# Editing an antibody against a bacterial lipoyl-binding domain-containing protein

The target is a bacterial lipoyl-binding domain-containing protein: MAELKNITMPKWGLSMTTGTVTGWRVGVGDTVTEGAPALDVATEKIEGEVESPVSGVVRRIVAVEDDELPVGALLAVVSDEEVSDAEIDAHIAAFQASFVPPGQ

The starting antibody Fv, with heavy (HC) and light (LC) chains each numbered sequentially: VH: EVQLVQSGAEVKKPGSSVKVSCKASGGTLSNVNISWVRQAPGQGLEWMGVIDVEEGITNYAQKFQGRVTITADESTSTAYMELSSLRSEDTAVYYCARPREGYELFASMDYWGQGTLVTVSS VL: NFMLTQPHSVSESPGKTVTISCTRSSGGFPSKFVQWYQQRPGSAPTTVIYDKDKRPSGVPDRFSGSIDSSSNSASLTISGLKTEDEADYYCQSADVYTGVVVFGGGTKLTVL

All structures and binding effects here are computed rather than measured.

1. HC Asn31 hydrogen-bonds to target Lys45. What happens to affinity when HC N31D is introduced? Predicted affinity holds about steady, and the start remains the working design. The aspartate only grazes Lys45 despite their opposite charges, which suggests that the original hydrogen bond contributes little.

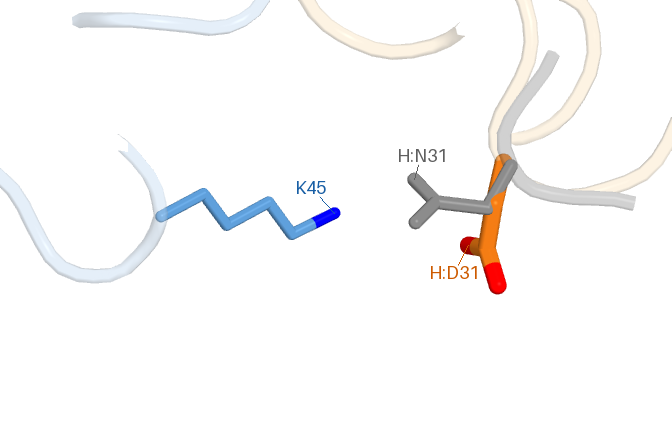
HC N31D beside target Lys45, with the old side chain gray, the new one orange and the target blue. Here and below, any dashes link polar atoms that lie close in one sampled model; the text counts only contacts that most of the models share.

2. HC Asn33 grazes target Leu14, HC Glu55 rests against Ser15, and HC Leu105 covers Gly13 and Leu14 while sharing a backbone hydrogen bond with Trp12. LC Val96 meets target Pro10 and the Lys11 backbone. Is combining HC N33L, E55D and L105N with LC V96I harmful or helpful? Helpful, by prediction, and this candidate becomes the working design. HC Leu33 lies against Leu14, HC Asp55 and Asp52 hydrogen-bond to Ser15, and LC Ile96 keeps the valine's contacts. HC Asn105 scarcely reaches Trp12, whose backbone bond passes to HC Phe106. Short acidic side chains may suit the serine hydroxyl, but no edit can be credited alone.

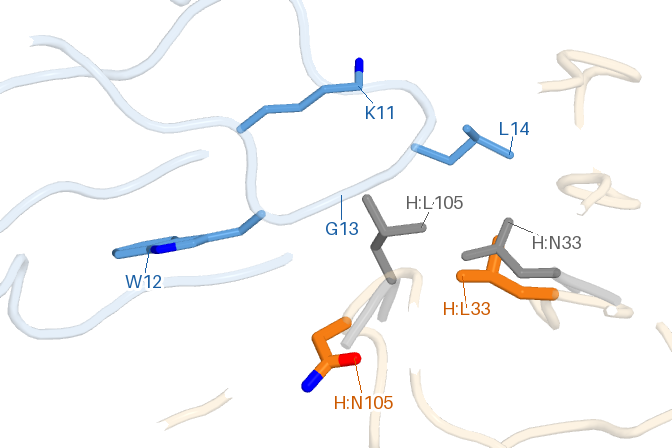
HC L105N and N33L with target Lys11, Trp12, Gly13 and Leu14.

3. HC Val50 contacts target Leu14, HC Asp55 bonds to Ser15, the LC Gly28 backbone bonds to Glu34, and LC Tyr97 lies along Thr8, Met9 and Pro10. Do HC V50D and D55A with LC G28A and Y97R weaken the interaction? Yes, the predicted interaction weakens greatly, and the edits are dropped. No reliable pose emerges. Placing charges against nonpolar Leu14 and Pro10 is a plausible cause, as is removing a partner of Ser15.

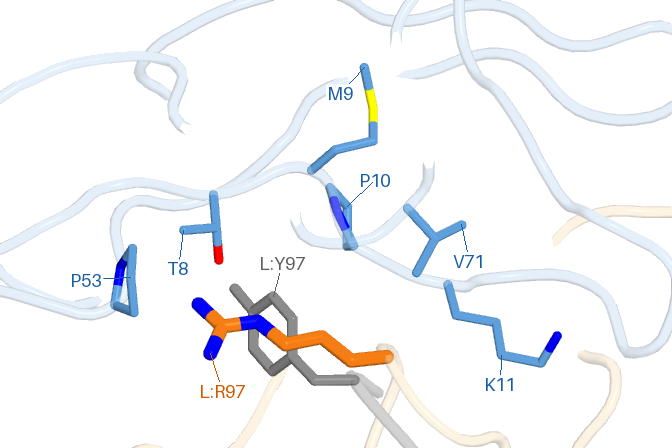
LC Y97R laid onto the earlier design's pose, near target Thr8, Met9, Pro10 and Pro53.

4. HC Leu33 sits against target Leu14, while LC Ile96 meets Pro10 and the Lys11 backbone. Which way does binding move with HC L33R and LC I96Y? Steeply downward in the prediction, so the working design stands. The complex cannot be placed with confidence. Arginine may be a poor neighbor for leucine, or tyrosine too bulky beside the backbone pairing.

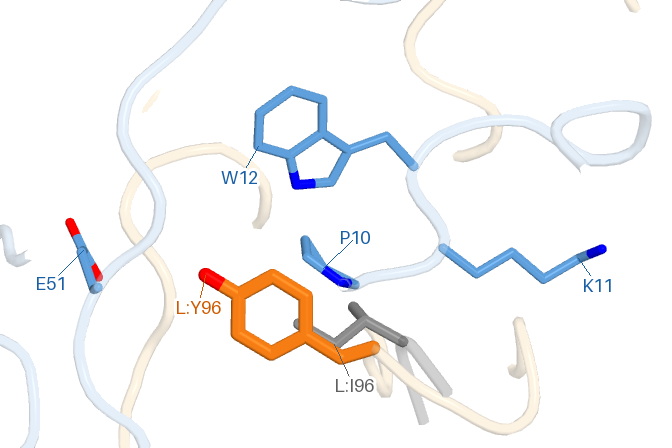
LC I96Y with target Pro10, Lys11, Trp12 and Glu51.

5. HC Asp55 bonds to target Ser15, HC Ile57 covers Leu14 and Ser15, HC Asn59 brushes Leu14, and LC Tyr97 spans Thr8 to Pro10. What happens to affinity with HC D55N, I57L and N59W plus LC Y97F? Predicted affinity falls sharply, and nothing is kept. The binding geometry is uncertain. Tryptophan adds the most bulk, though the conservative edits could also disturb a close fit.

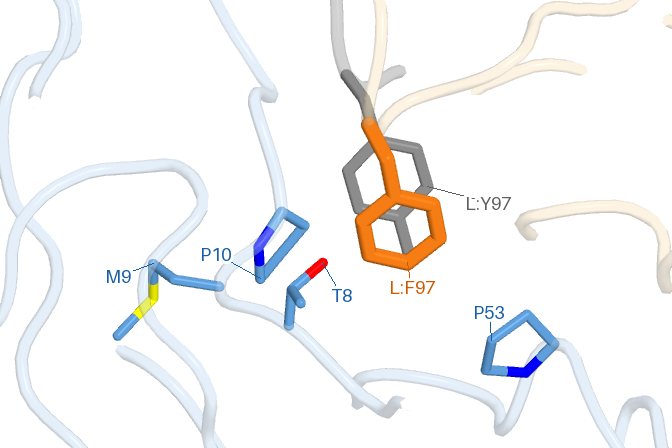
LC Y97F with target Thr8, Met9, Pro10 and Pro53.

6. HC Asp52 and Asp55 hydrogen-bond to target Ser15, HC Thr58 skims Leu14, and LC Ile96 holds Pro10 and the Lys11 backbone. Are HC D52H, D55S and T58F with LC I96D harmful or helpful? Very harmful to modelled binding, so they are set aside. There is no dependable structure to inspect, but reworking the partners of Ser15 and putting a carboxylate against proline could both be costly.

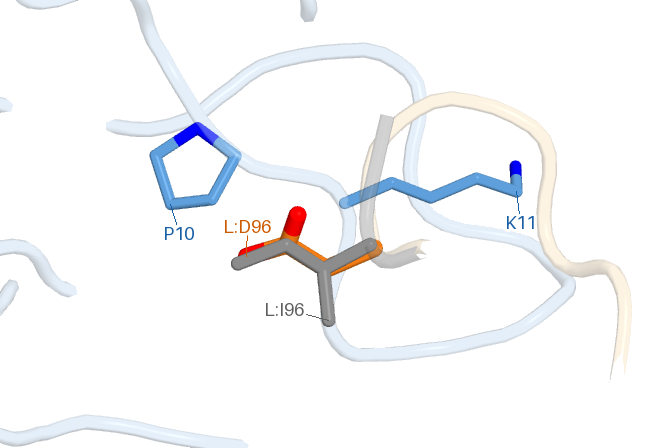
LC I96D laid onto the earlier design's pose, beside target Pro10 and Lys11.

7. HC Ile57 rests on target Leu14 and Ser15, and LC Ile96 still meets Pro10 and Lys11. Do HC I57T and LC I96Y weaken the interaction? Yes, they are predicted to, and the working design stays. The pose is again unresolved. Tyrosine at LC 96 recurs from candidate 4, which raises suspicion, although threonine also offers Leu14 less nonpolar surface.

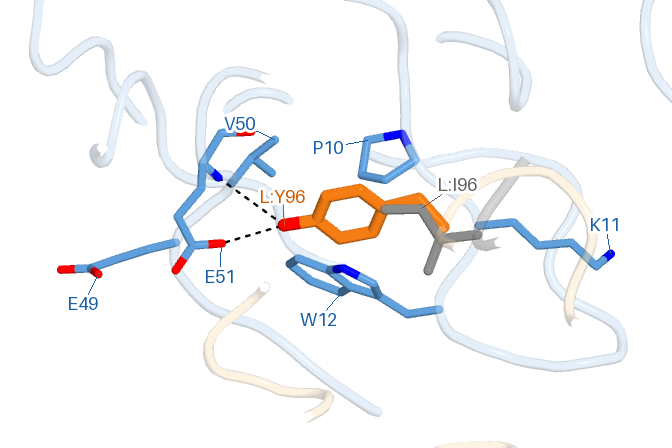
LC I96Y among target Pro10, Lys11, Trp12, Glu49, Val50 and Glu51.

8. LC Gly99, in CDR-L3, has no consistent contact with the target. In which direction does LC G99T move binding? Neither: computed binding is about the same, and glycine stays. Threonine reaches target Lys11, but that added contact apparently brings little net benefit.

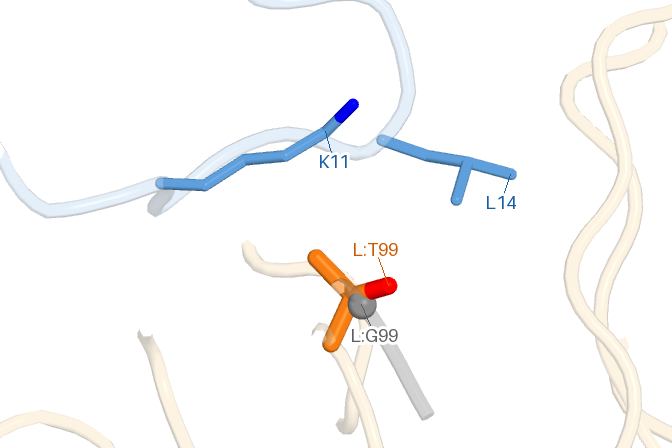
LC G99T with target Lys11 and Leu14.

9. HC Asn105, in CDR-H3, makes only glancing contact with target Trp12. What happens to affinity when HC N105R is introduced? Predicted affinity rises greatly, and arginine enters the working design. It settles against target Ile46. Arginine carries its charge on a long hydrocarbon stalk, which probably reaches a nonpolar surface that asparagine cannot.

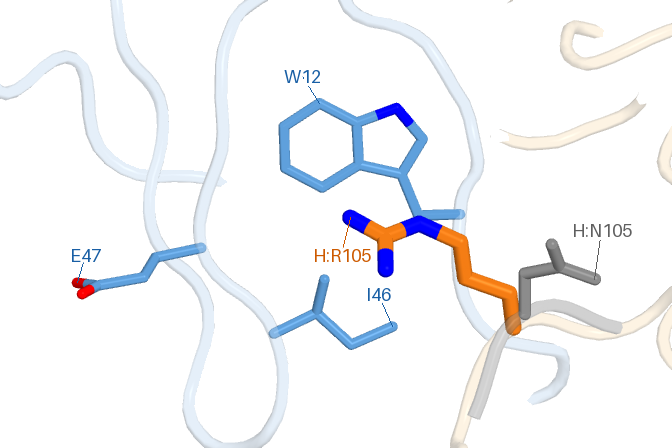
HC N105R with target Trp12, Ile46 and Glu47.

10. LC Pro30 lightly touches target Glu51, and LC Gly99 now brushes Lys11. Is the pair LC P30K and G99V harmful or helpful? Strongly harmful to predicted binding, and the pair is rejected. No trustworthy pose results. Losing proline's rigidity might loosen CDR-L1, but the effects of the two edits cannot be separated here.

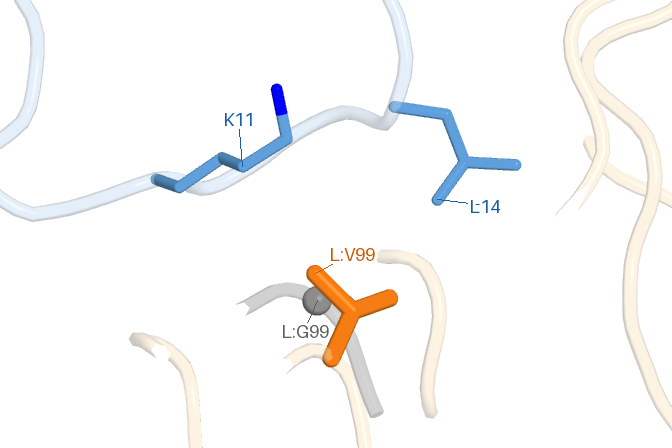
LC G99V with target Lys11 and Leu14.

11. HC Leu33 contacts target Leu14, and HC Asp52 hydrogen-bonds to Ser15. Do HC L33N and D52N weaken the interaction? No, the modelled interaction tightens, and both are carried forward. The restored HC Asn33 still meets Leu14, while HC Asn52 only skims Leu14 and Ser15. HC Ile57 gains packing against Leu14, and HC Glu54 loses a salt bridge to target Lys45. These contacts do not readily explain the gain.

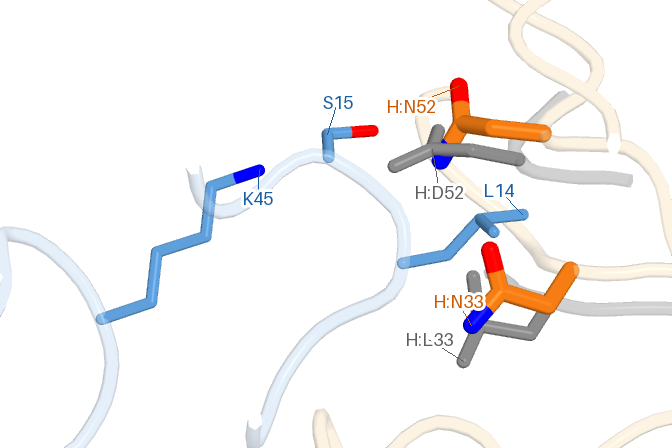
HC D52N and L33N with target Leu14, Ser15 and Lys45.

12. LC Ser31 bonds to target Glu51 through backbone and side chain, LC Ile96 meets Pro10 and Lys11, and LC Gly99 grazes Lys11. LC Lys52 has no lasting contact. Which way does binding go with LC S31K, K52G, I96V and G99V? Upward: predicted binding improves, and all four join the working design. LC Lys31 keeps the backbone bond to Glu51, LC Val96 adds contact with Trp12, and LC Val99 leans on Lys11, while LC Gly52 stays clear. HC Arg105 gains a hydrogen bond to the target Glu47 backbone, though HC Asn31 loses its bond to Lys45. A snugger CDR-L3 may contribute, but the credit belongs to the group.

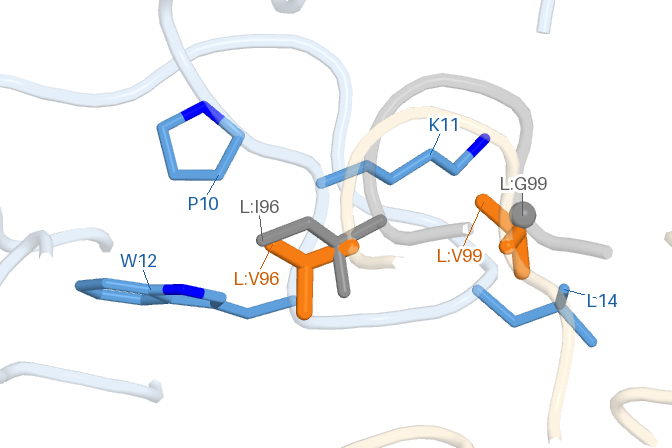
LC I96V and G99V with target Pro10, Lys11, Trp12 and Leu14.

13. HC Glu104, in CDR-H3, lies against target Lys45 and Ile46. What does HC E104W do to affinity? Predicted affinity drops steeply, so glutamate stays. Tryptophan keeps those neighbors and adds target Trp12, Gly13, Met16 and Thr43, yet HC Arg105 loses its bond to Glu47. The large ring may displace the loop, and it removes a negative charge near Lys45. Touching more of the target need not mean fitting it better.

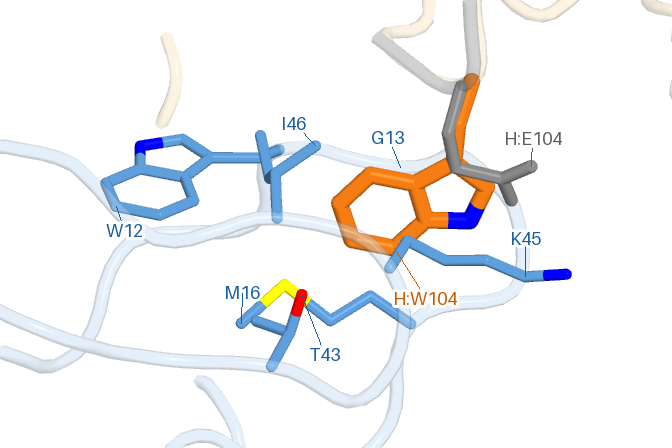
HC E104W with target Trp12, Gly13, Met16, Thr43, Lys45 and Ile46.

14. HC Arg105 rests on target Ile46 and bonds to the Glu47 backbone. Is HC R105L, a return to the starting residue, harmful or helpful? Very harmful in the prediction, and arginine is retained. Leucine goes back to target Gly13 and Leu14 and takes the Trp12 backbone bond from HC Phe106, which also stops packing there. HC Glu104 loses its packing against Lys45. Arginine seems to support a better arrangement of the whole loop.

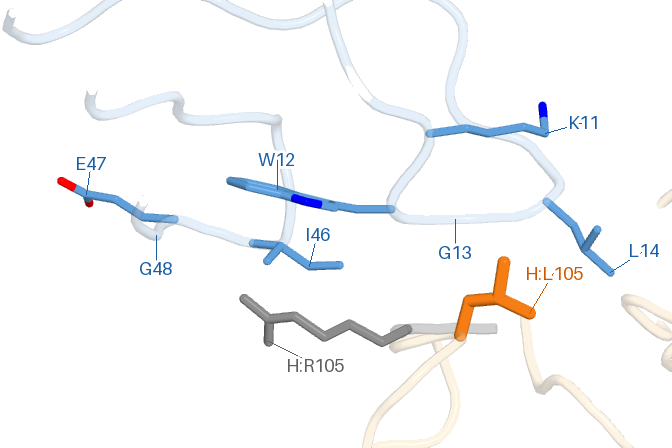
HC R105L with target Trp12, Gly13, Leu14, Ile46 and Glu47.

15. LC Val99 sits against target Lys11. Does LC V99E weaken the interaction? Yes, the computed interaction is much weaker, and valine stays. Glutamate keeps the packing and even forms a salt bridge with Lys11, so contacts alone do not explain the loss. Stripping water from the carboxylate may cost more than the ion pair returns.

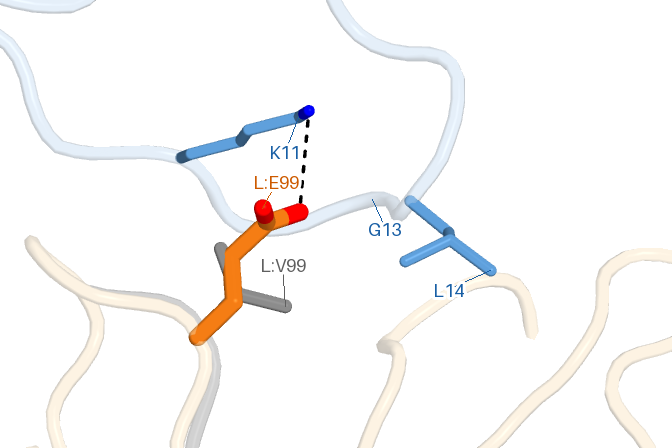
LC V99E with target Lys11, Gly13 and Leu14.

16. HC Asn31 brushes target Lys45, and HC Ile34 has no stable target contact. LC Pro30 grazes target Glu51, to which the LC Lys31 backbone bonds. In which direction do HC N31D and I34A with LC P30S and K31S move binding? Far downward, by prediction, and none is kept. LC Ser30 hydrogen-bonds to Trp12 and Glu51, and LC Ser31 meets Trp12 and bonds to the Glu49 backbone. Neither edited HC residue engages the target, and HC Arg105 loses its Glu47 bond. That loss, or a cavity left within the antibody by HC I34A, may outweigh the new bonds.

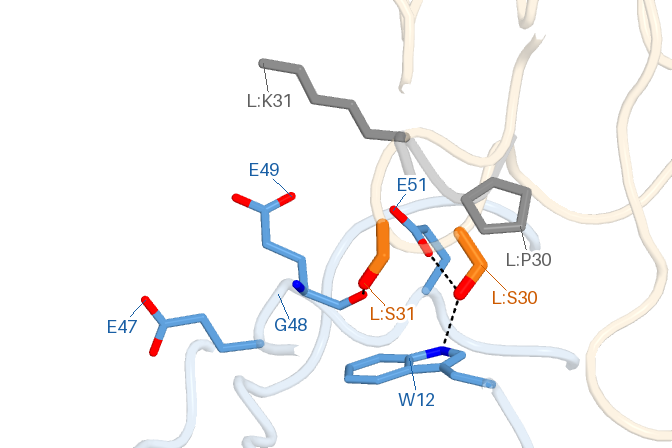
LC K31S and P30S near target Trp12, Glu49 and Glu51, with the old binder laid onto the new pose.

17. HC Asn31 skims target Lys45, the LC Gly27 and Lys31 backbones bond to Glu34 and Glu51 respectively, and LC Val96 engages Pro10, Lys11 and Trp12. What happens to affinity with HC N31D plus LC G27W, K31A and V96Y? Expected affinity falls a long way, and the working design is unchanged. HC Asp31 forms a salt bridge with Lys45, but LC Trp27 trades Glu34 for Thr33, LC Ala31 disengages, and LC Tyr96 leaves Pro10. LC Phe33 loses Trp12 and HC Arg105 its Glu47 bond, suggesting a shifted interface that new salt bridges cannot rescue.

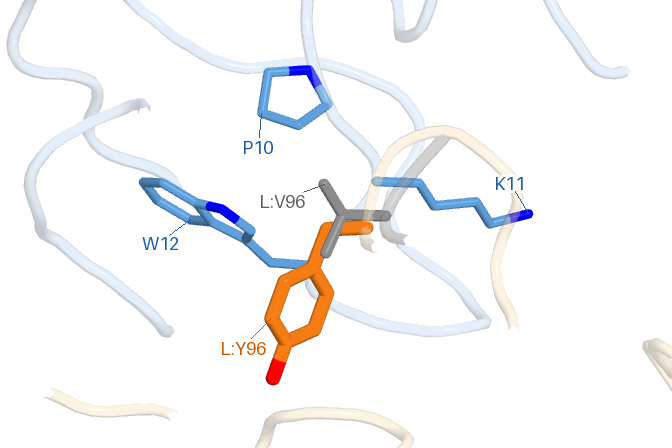
LC V96Y with target Pro10, Lys11 and Trp12.

18. HC Phe106 presses against target Trp12 and pairs with its backbone, while LC Pro30 just reaches Glu51. Are HC F106K and LC P30M harmful or helpful? Severely harmful to predicted binding, so both are discarded. The pose is too uncertain to read. Lysine may be a poor substitute for a ring beside Trp12, though replacing the proline could matter too.

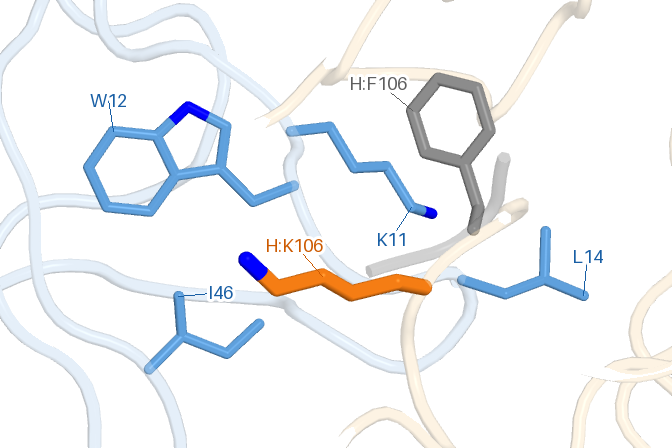
HC F106K laid onto the earlier design's pose, near target Lys11, Trp12, Leu14 and Ile46.

The best design is candidate 12, predicted to bind far better than the start through a confidently modelled interface: VH: EVQLVQSGAEVKKPGSSVKVSCKASGGTLSNVNISWVRQAPGQGLEWMGVINVEDGITNYAQKFQGRVTITADESTSTAYMELSSLRSEDTAVYYCARPREGYERFASMDYWGQGTLVTVSS VL: NFMLTQPHSVSESPGKTVTISCTRSSGGFPKKFVQWYQQRPGSAPTTVIYDGDKRPSGVPDRFSGSIDSSSNSASLTISGLKTEDEADYYCQSADVYTVVVVFGGGTKLTVL

It differs from the start by HC D52N, E55D and L105R and LC S31K, K52G and G99V.

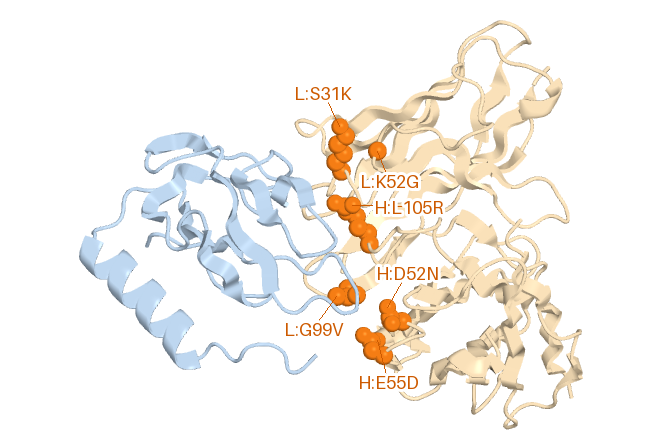
The final complex, with the target pale blue, the binder pale orange and side chains that differ from the start as orange spheres.

What, then, does this target want from a binder? The predictions most clearly favor arginine at HC 105, long enough to lie on target Ile46 and bond to the Glu47 backbone. They favor keeping HC Glu104 beside Lys45 and Ile46, and, less directly, aromatic HC Phe106 and LC Phe33 against Trp12. Target Leu14 and Ser15 are served by nonpolar HC Val50 and Ile57 and the short hydrogen-bond acceptor HC Asp55. Along target Pro10 to Trp12, the favored design uses compact, nonpolar LC Val96 and Val99, with the ring of LC Tyr97 against Pro10 and Pro53. Backbone bonds from LC Gly27, Lys31 and Val96 reach target Glu34, Glu51 and Lys11 respectively.

Single edits argue against tryptophan at HC 104, leucine at HC 105 and glutamate at LC 99. Combined edits suggest, less surely, avoiding tyrosine at LC 96, charges at HC 50, LC 96 or LC 97, and replacement of LC Pro30. Overall, the predictions favor preserving the fit of these loops over adding bulk or salt bridges.